# Minibinder design against dynein light chain roadblock-type 1

The target is dynein light chain roadblock-type 1 from Entomobryomorpha.

Target sequence: MSEKEHKNSGPRIEDLMVVEKVESIIDRISGHKNVEGVIVCDKEGAAIQTTMDNTNTVMYAEGIRNAVIMGTSMVRDCDPTNDLLYIRIGSKKLEMLAHSDPDYLAIVIQSRIKAAKKEVEQNAI

Starting binder sequence: MKKKEFLEIKFDNFTIYFKITEEDDEVRVDIMGFKSSSSLEDLLFILEIFEIIVENEDNMEKLIEKLEELVKEYKEKGKNITLKRREE

All structures and binding effects described here are predicted by computation, and none has been measured.

## Design 1: G33Y

G33Y puts an aromatic ring on the binder's third strand, where G33 only grazes target L85. Predicted binding is essentially unchanged, and the starting design remains the parent. The tyrosine cannot be placed reliably, so there is no evidence that its bulk adds a useful contact.

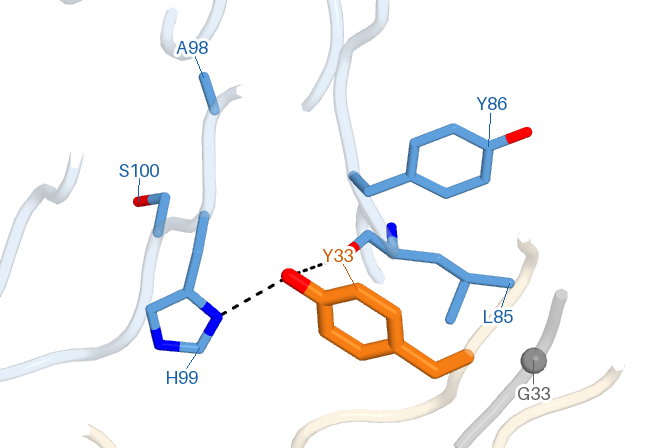
G33Y near target L85, Y86 and H99, with the old residue in gray, the new one in orange and target residues in blue. The close-ups each come from a single predicted structure, whose polar contacts are dashed; the text counts only contacts that most of the models share.

## Design 2: E57L

Binder loop residue E57, which hydrogen-bonds to target N34 and Q110, becomes leucine. The predicted effect is neutral, and the parent stays. L57 gives up both bonds and just brushes Q110. Elsewhere, binder E41 loses contact with target V18, while binder E51 gains a hydrogen bond to target H32 that may offset the losses.

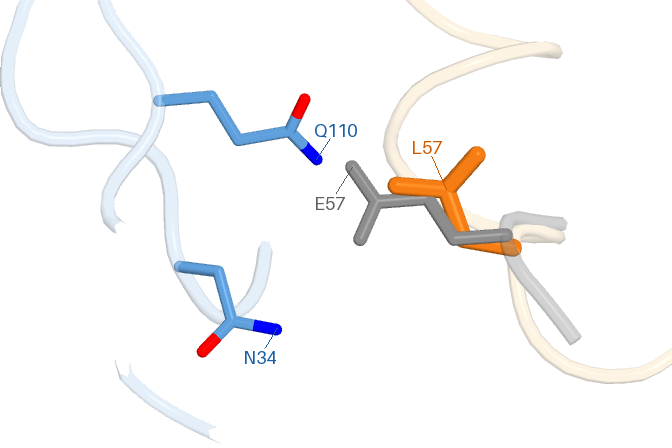
E57L beside target N34 and Q110.

## Design 3: F34M, L40K, L44Y

On the binder's third strand, F34 lightly contacts target L85. In its first helix, L40 rests against target V18, V19 and Y104, and L44 against K21 and V22. Replacing all three is disfavored by the calculation, and no dependable pose emerges. A charged lysine probably suits the nonpolar surroundings of position 40 poorly, although its effect is not isolated.

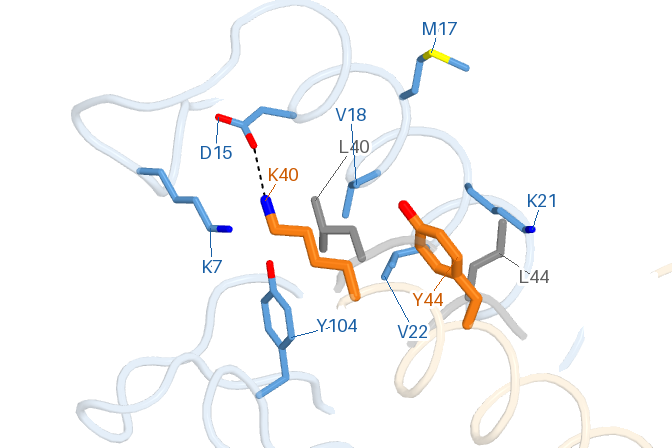
L40K and L44Y with target V18, K21, V22 and Y104.

## Design 4: L43Y

L43Y enlarges a residue of the binder's first helix that lies against target Y104. The substitution is predicted to diminish binding, so leucine stays. The bound arrangement is uncertain, but there may be too little room here for a rigid ring with a polar tip.

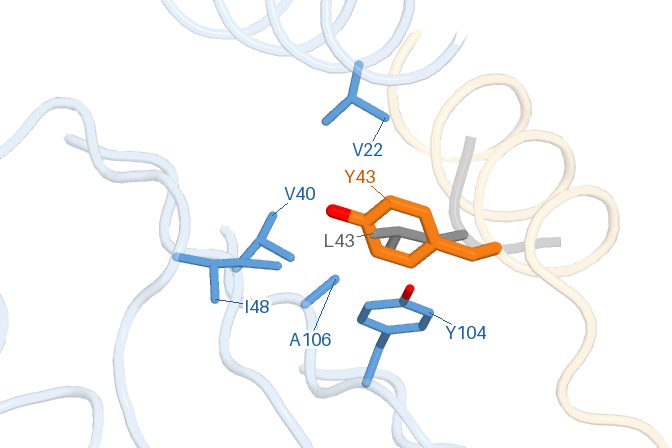
L43Y among target V22, V40, Y104 and A106.

## Design 5: L44I, L47A, D58N

Binder L44 contacts target K21 and V22, binder L47 nestles among target I25, I26 and I29, and the binder's loop residue D58 has no consistent partner. With the three substitutions, predicted binding is weaker, and none is kept. The model does not settle on a pose. Alanine would leave the isoleucine cluster largely uncovered, a plausible cause, though the other changes may contribute.

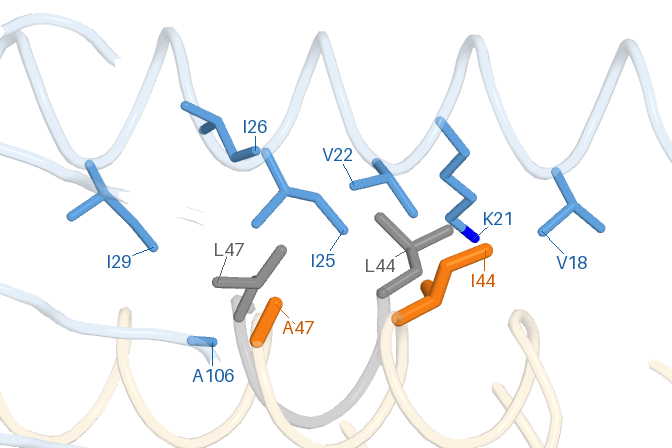
L44I and L47A facing target K21, V22, I25, I26 and I29.

## Design 6: D25G, L44G, E55K

Binder D25 lies in a loop without lasting target contact, whereas the helical L44 meets target K21 and V22, and E55 meets target H32. The predicted effect of changing them together is negative, leaving the parent in place. No new contacts can be assigned with confidence. Glycine removes a side chain and tends to destabilize helices, so L44G could account for part of the loss.

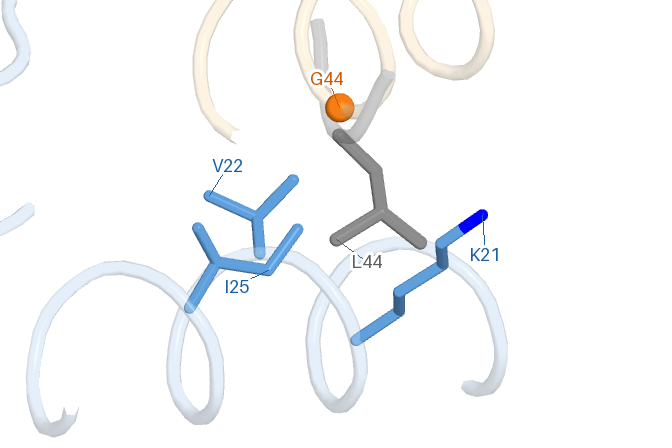
L44G opposite target K21, V22 and I25.

## Design 7: M32S

M32S shortens a side chain on the binder's third strand that makes no regular contact with the target. The calculation favors it, and this design becomes the parent. S32 makes only glancing contact with target L85, too little to explain the gain.

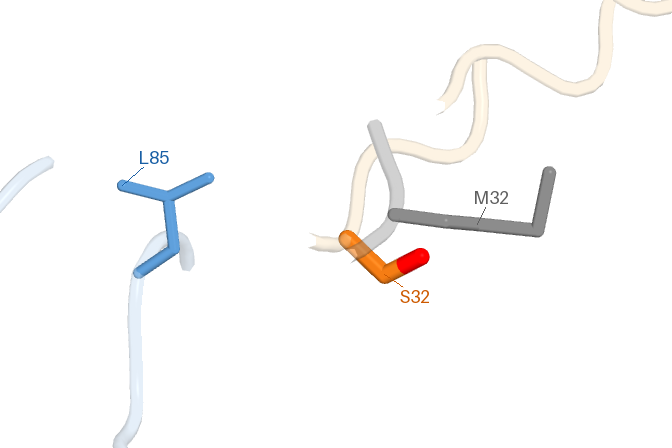
M32S next to target L85.

## Design 8: L47I

In the new parent, binder L47 presses against target I25 and I29, and L47I swaps it for its isomer. Predicted binding is much weaker, and the substitution is dropped. There is no trustworthy pose to inspect. Because size and hydrophobicity hardly change, shape is the likely issue: isoleucine branches next to the backbone and may not fit where leucine does.

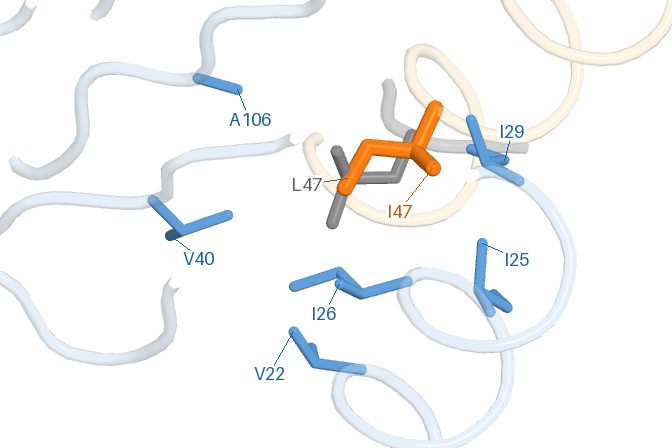
L47I among target V22, I25, I26 and I29.

## Design 9: I31V, S38K, E41K

Binder I31 lies against target Y86, binder S38 touches and hydrogen-bonds to target D103 from a loop, and binder E41 skims target V18. The combination is strongly disfavored by the calculation and is not kept. Its pose is unresolved. Losing the serine's hydrogen bond or trimming the contact with Y86 could matter, but these effects cannot be separated.

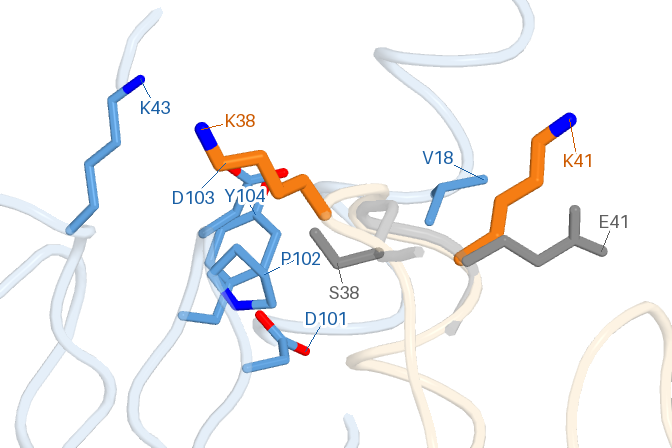
S38K and E41K overlaid on the parent's pose, near target V18, D101, D103 and Y104.

## Design 10: F34S, L44A, E51D

Three binder side chains shrink. F34 contacts target N82; L44 covers target V18, K21 and V22; and E51 lies along target I25, R28 and I29, forming a salt bridge with R28. The set is predicted to boost binding, and all three substitutions pass into the parent.

S34 has no stable contact, and A44 only brushes target K21, V22 and I25. D51 keeps the salt bridge and the contact with I29 while adding a hydrogen bond to target H32. Binder E48 now also pairs with target R28, binder Y74 hydrogen-bonds to target K21, and the binder's own R28 is no longer close to the like-charged target R88. This richer polar network may outweigh the lost packing, though no single substitution can take the credit.

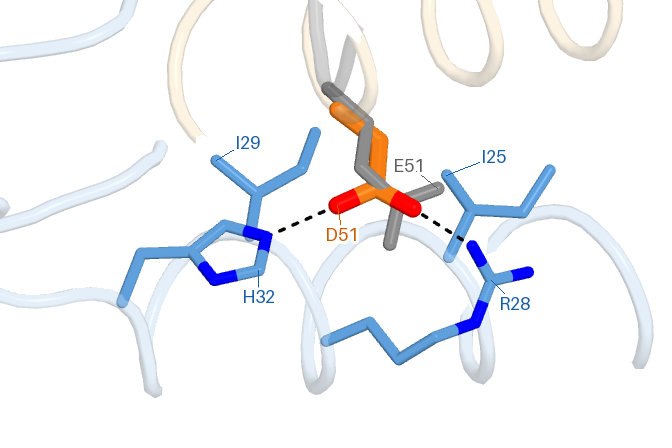
E51D with target I25, R28, I29 and H32.

## Design 11: L47E

L47E introduces a negative charge where the binder's leucine meets target I25, I26 and I29. The predicted effect is strongly negative, so L47 stays. The model cannot position the variant with confidence, but burying a carboxylate among isoleucines would probably strip away its water without supplying a polar partner.

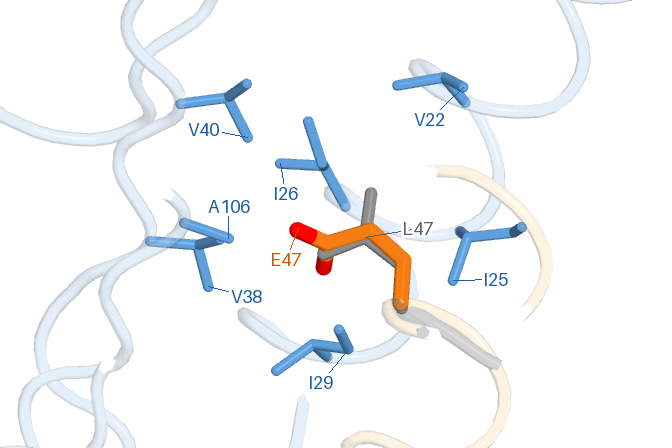
L47E superimposed on the parent's pose, among target I25, I26, I29 and V40.

## Design 12: D51S

Serine replaces binder D51, which touches target I29, forms a salt bridge with target R28 and hydrogen-bonds to H32. Predicted binding is weaker, and the parent keeps its aspartate. S51 still reaches I29 and hydrogen-bonds to target R28, but the charge pairing and the H32 bond are gone, which likely explains the decline. Binder R28 also comes close to target R88 again.

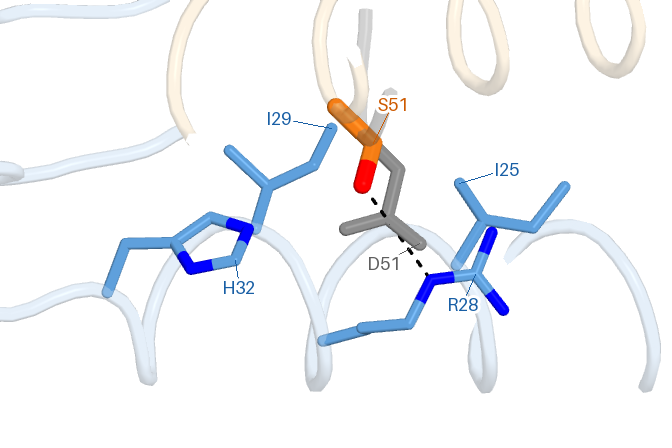
D51S alongside target I25, R28, I29 and H32.

## Design 13: L47V, K77Q

Binder L47 sits against target I25, I26 and I29, while K77, in the binder's second helix, holds a positive charge near target K21. This pair of substitutions is predicted to diminish binding sharply, and neither is retained. No reliable pose is available. Valine is shorter than leucine and branches like isoleucine, so design 8 makes L47V the likelier cause.

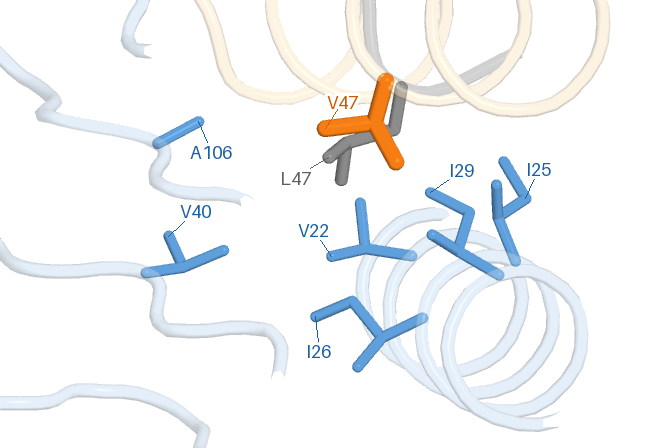
L47V laid over the parent's pose, with target V22, I25, I26 and I29.

## Design 14: D51M

D51M puts a flexible nonpolar chain in place of the binder aspartate that engages target R28, I29 and H32. The calculation disfavors it, and the parent stands. The binder adopts a different pose, with M51 against target I29, H32, L97 and V108. This packing apparently does not repay the lost salt bridge and hydrogen bond, consistent with the result for serine.

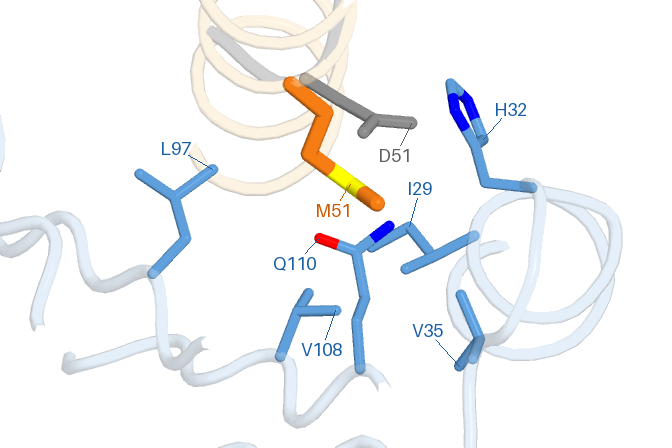
D51M near target I29, H32, L97 and V108, with the parent overlaid on the variant's pose.

## Design 15: L47Q

L47Q presents a neutral amide to target I25, I26 and I29, the partners of the binder's leucine. Predicted binding is far weaker, and the design is set aside. Its contacts are uncertain, but the result suggests that charge was not the only problem with glutamate: an uncharged polar group also seems ill suited to this patch.

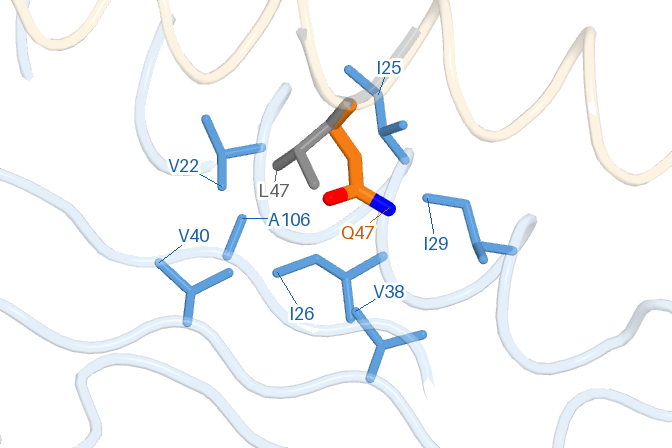
L47Q placed on the parent's pose, among target I25, I26, I29 and V40.

## Design 16: F14V

F14V removes a ring from the binder's second strand that marginally contacts target L85 and H99. The calculation shows no clear preference, so the parent is unchanged. V14 has no persistent target contact, suggesting that the ring contributes little to the interface.

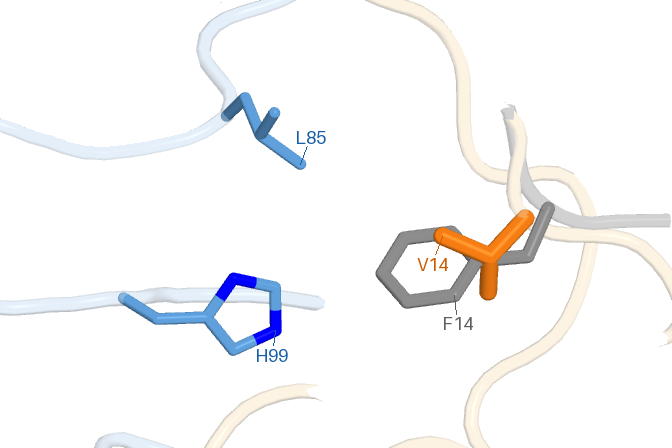
F14V near target L85 and H99.

## Design 17: E57R

E57R reverses the charge of a binder loop residue that, in this parent, hydrogen-bonds to target Q110. The predicted effect is large and positive, and the design becomes the parent.

R57 preserves the bond to Q110, forms a salt bridge with target E95 and leans on target I113. Binder R28 also comes to rest against target R88. The gain arises despite those two like charges being close, as are binder E26 and target E95. Since leucine at position 57 is neutral in an earlier parent, the benefit probably comes from arginine's reach and positive charge more than from removing the acid.

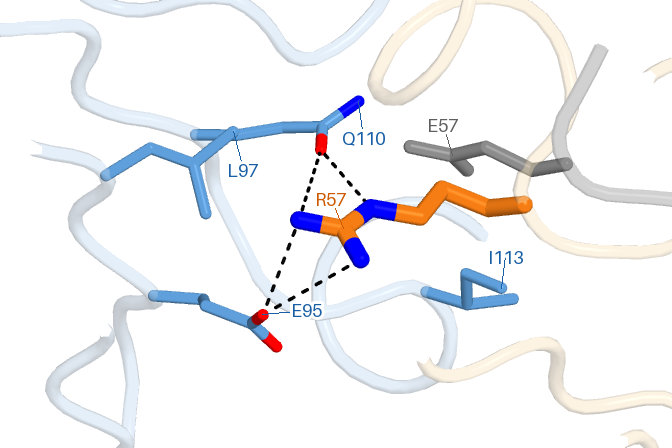
E57R with target E95, L97, Q110 and I113.

## Design 18: I16L, K77E

I16, on the binder's second strand, has no regular target partner, and binder K77 sits near the like-charged target K21. With both replaced, predicted binding is stronger, and the pair is carried forward. L16 just reaches target L85, and E77 only grazes K21, without a salt bridge. Relief of charge repulsion is a reasonable explanation, but neither substitution is tested alone.

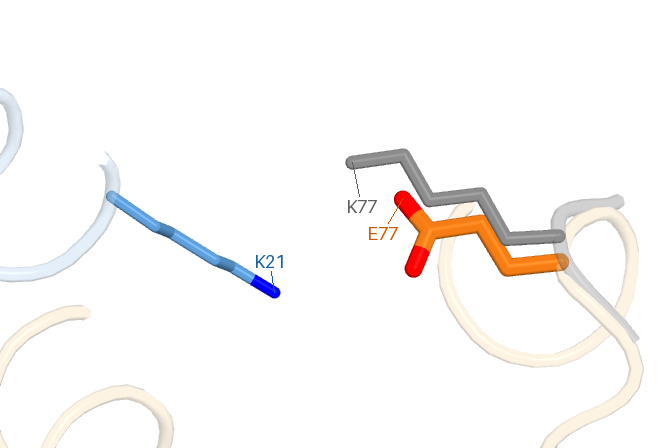
K77E beside target K21.

## Design 19: K35R

K35R keeps the positive charge of a residue on the binder's third strand that forms a salt bridge with target D101. Predicted binding is about the same, and lysine is retained. R35 still contacts D101 but trades the salt bridge for a hydrogen bond to the backbone of target S100, while binder E26 gains contact with target K114. These changes appear to cancel out.

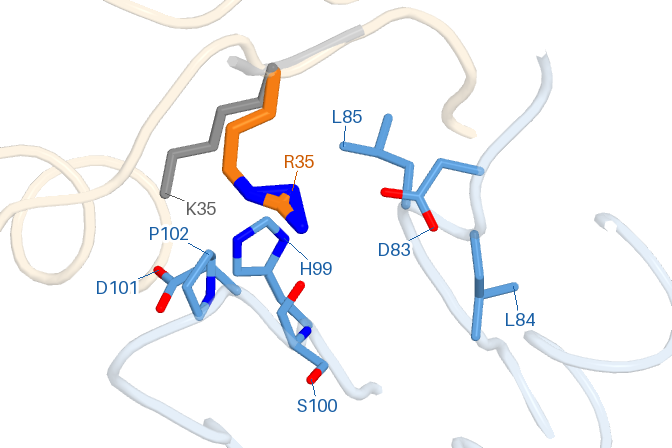
K35R near target H99, S100, D101 and P102.

## The best design and what the target wants

Design 18 is the best overall, with predicted binding far stronger than at the start and a confidently modelled interface. It carries I16L, M32S, F34S, L44A, E51D, E57R and K77E.

Final binder sequence: MKKKEFLEIKFDNFTLYFKITEEDDEVRVDISGSKSSSSLEDLAFILEIFDIIVENRDNMEKLIEKLEELVKEYKEEGKNITLKRREE

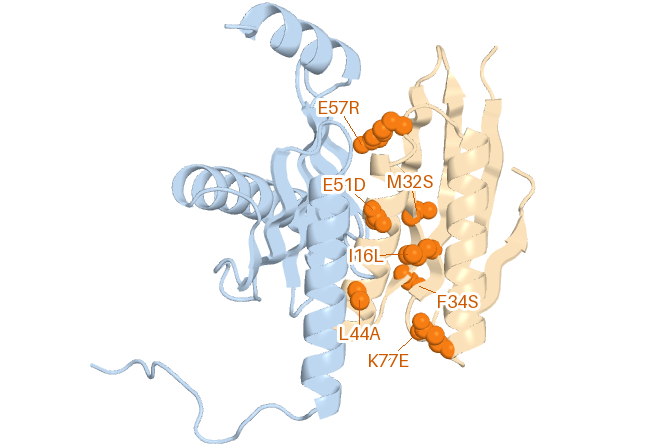
The final complex, with the target in pale blue, the binder in pale orange and side chains that differ from the start as orange spheres.

The predictions favor a nonpolar face on the binder's first helix, with leucine at position 47 against target I25, I26 and I29. L40 and L43 extend that face over target V18, V22, V40 and Y104. F50, never varied, lies across the target's sheet around L97, H99 and V108. Position 44 can be as small as alanine, at least alongside F34S and E51D.

Around this core, the calculation favors complementary charges: an acid at binder position 51 for target R28 and H32, and arginine at 57 for target E95 and Q110. Glutamate at 77, near target K21, may also help. In the final model, binder V29 and I31 hold target Y86 through a backbone hydrogen bond and nonpolar contact, while binder D30, K35 and S38 pair with target R88, D101 and D103, respectively.

The predictions argue against polar or beta-branched residues at binder position 47, tyrosine at 43 and loss of the negative charge at 51. Lysine at 38 or 40 and glycine at 44 also look unfavorable, although that evidence comes only from combined substitutions.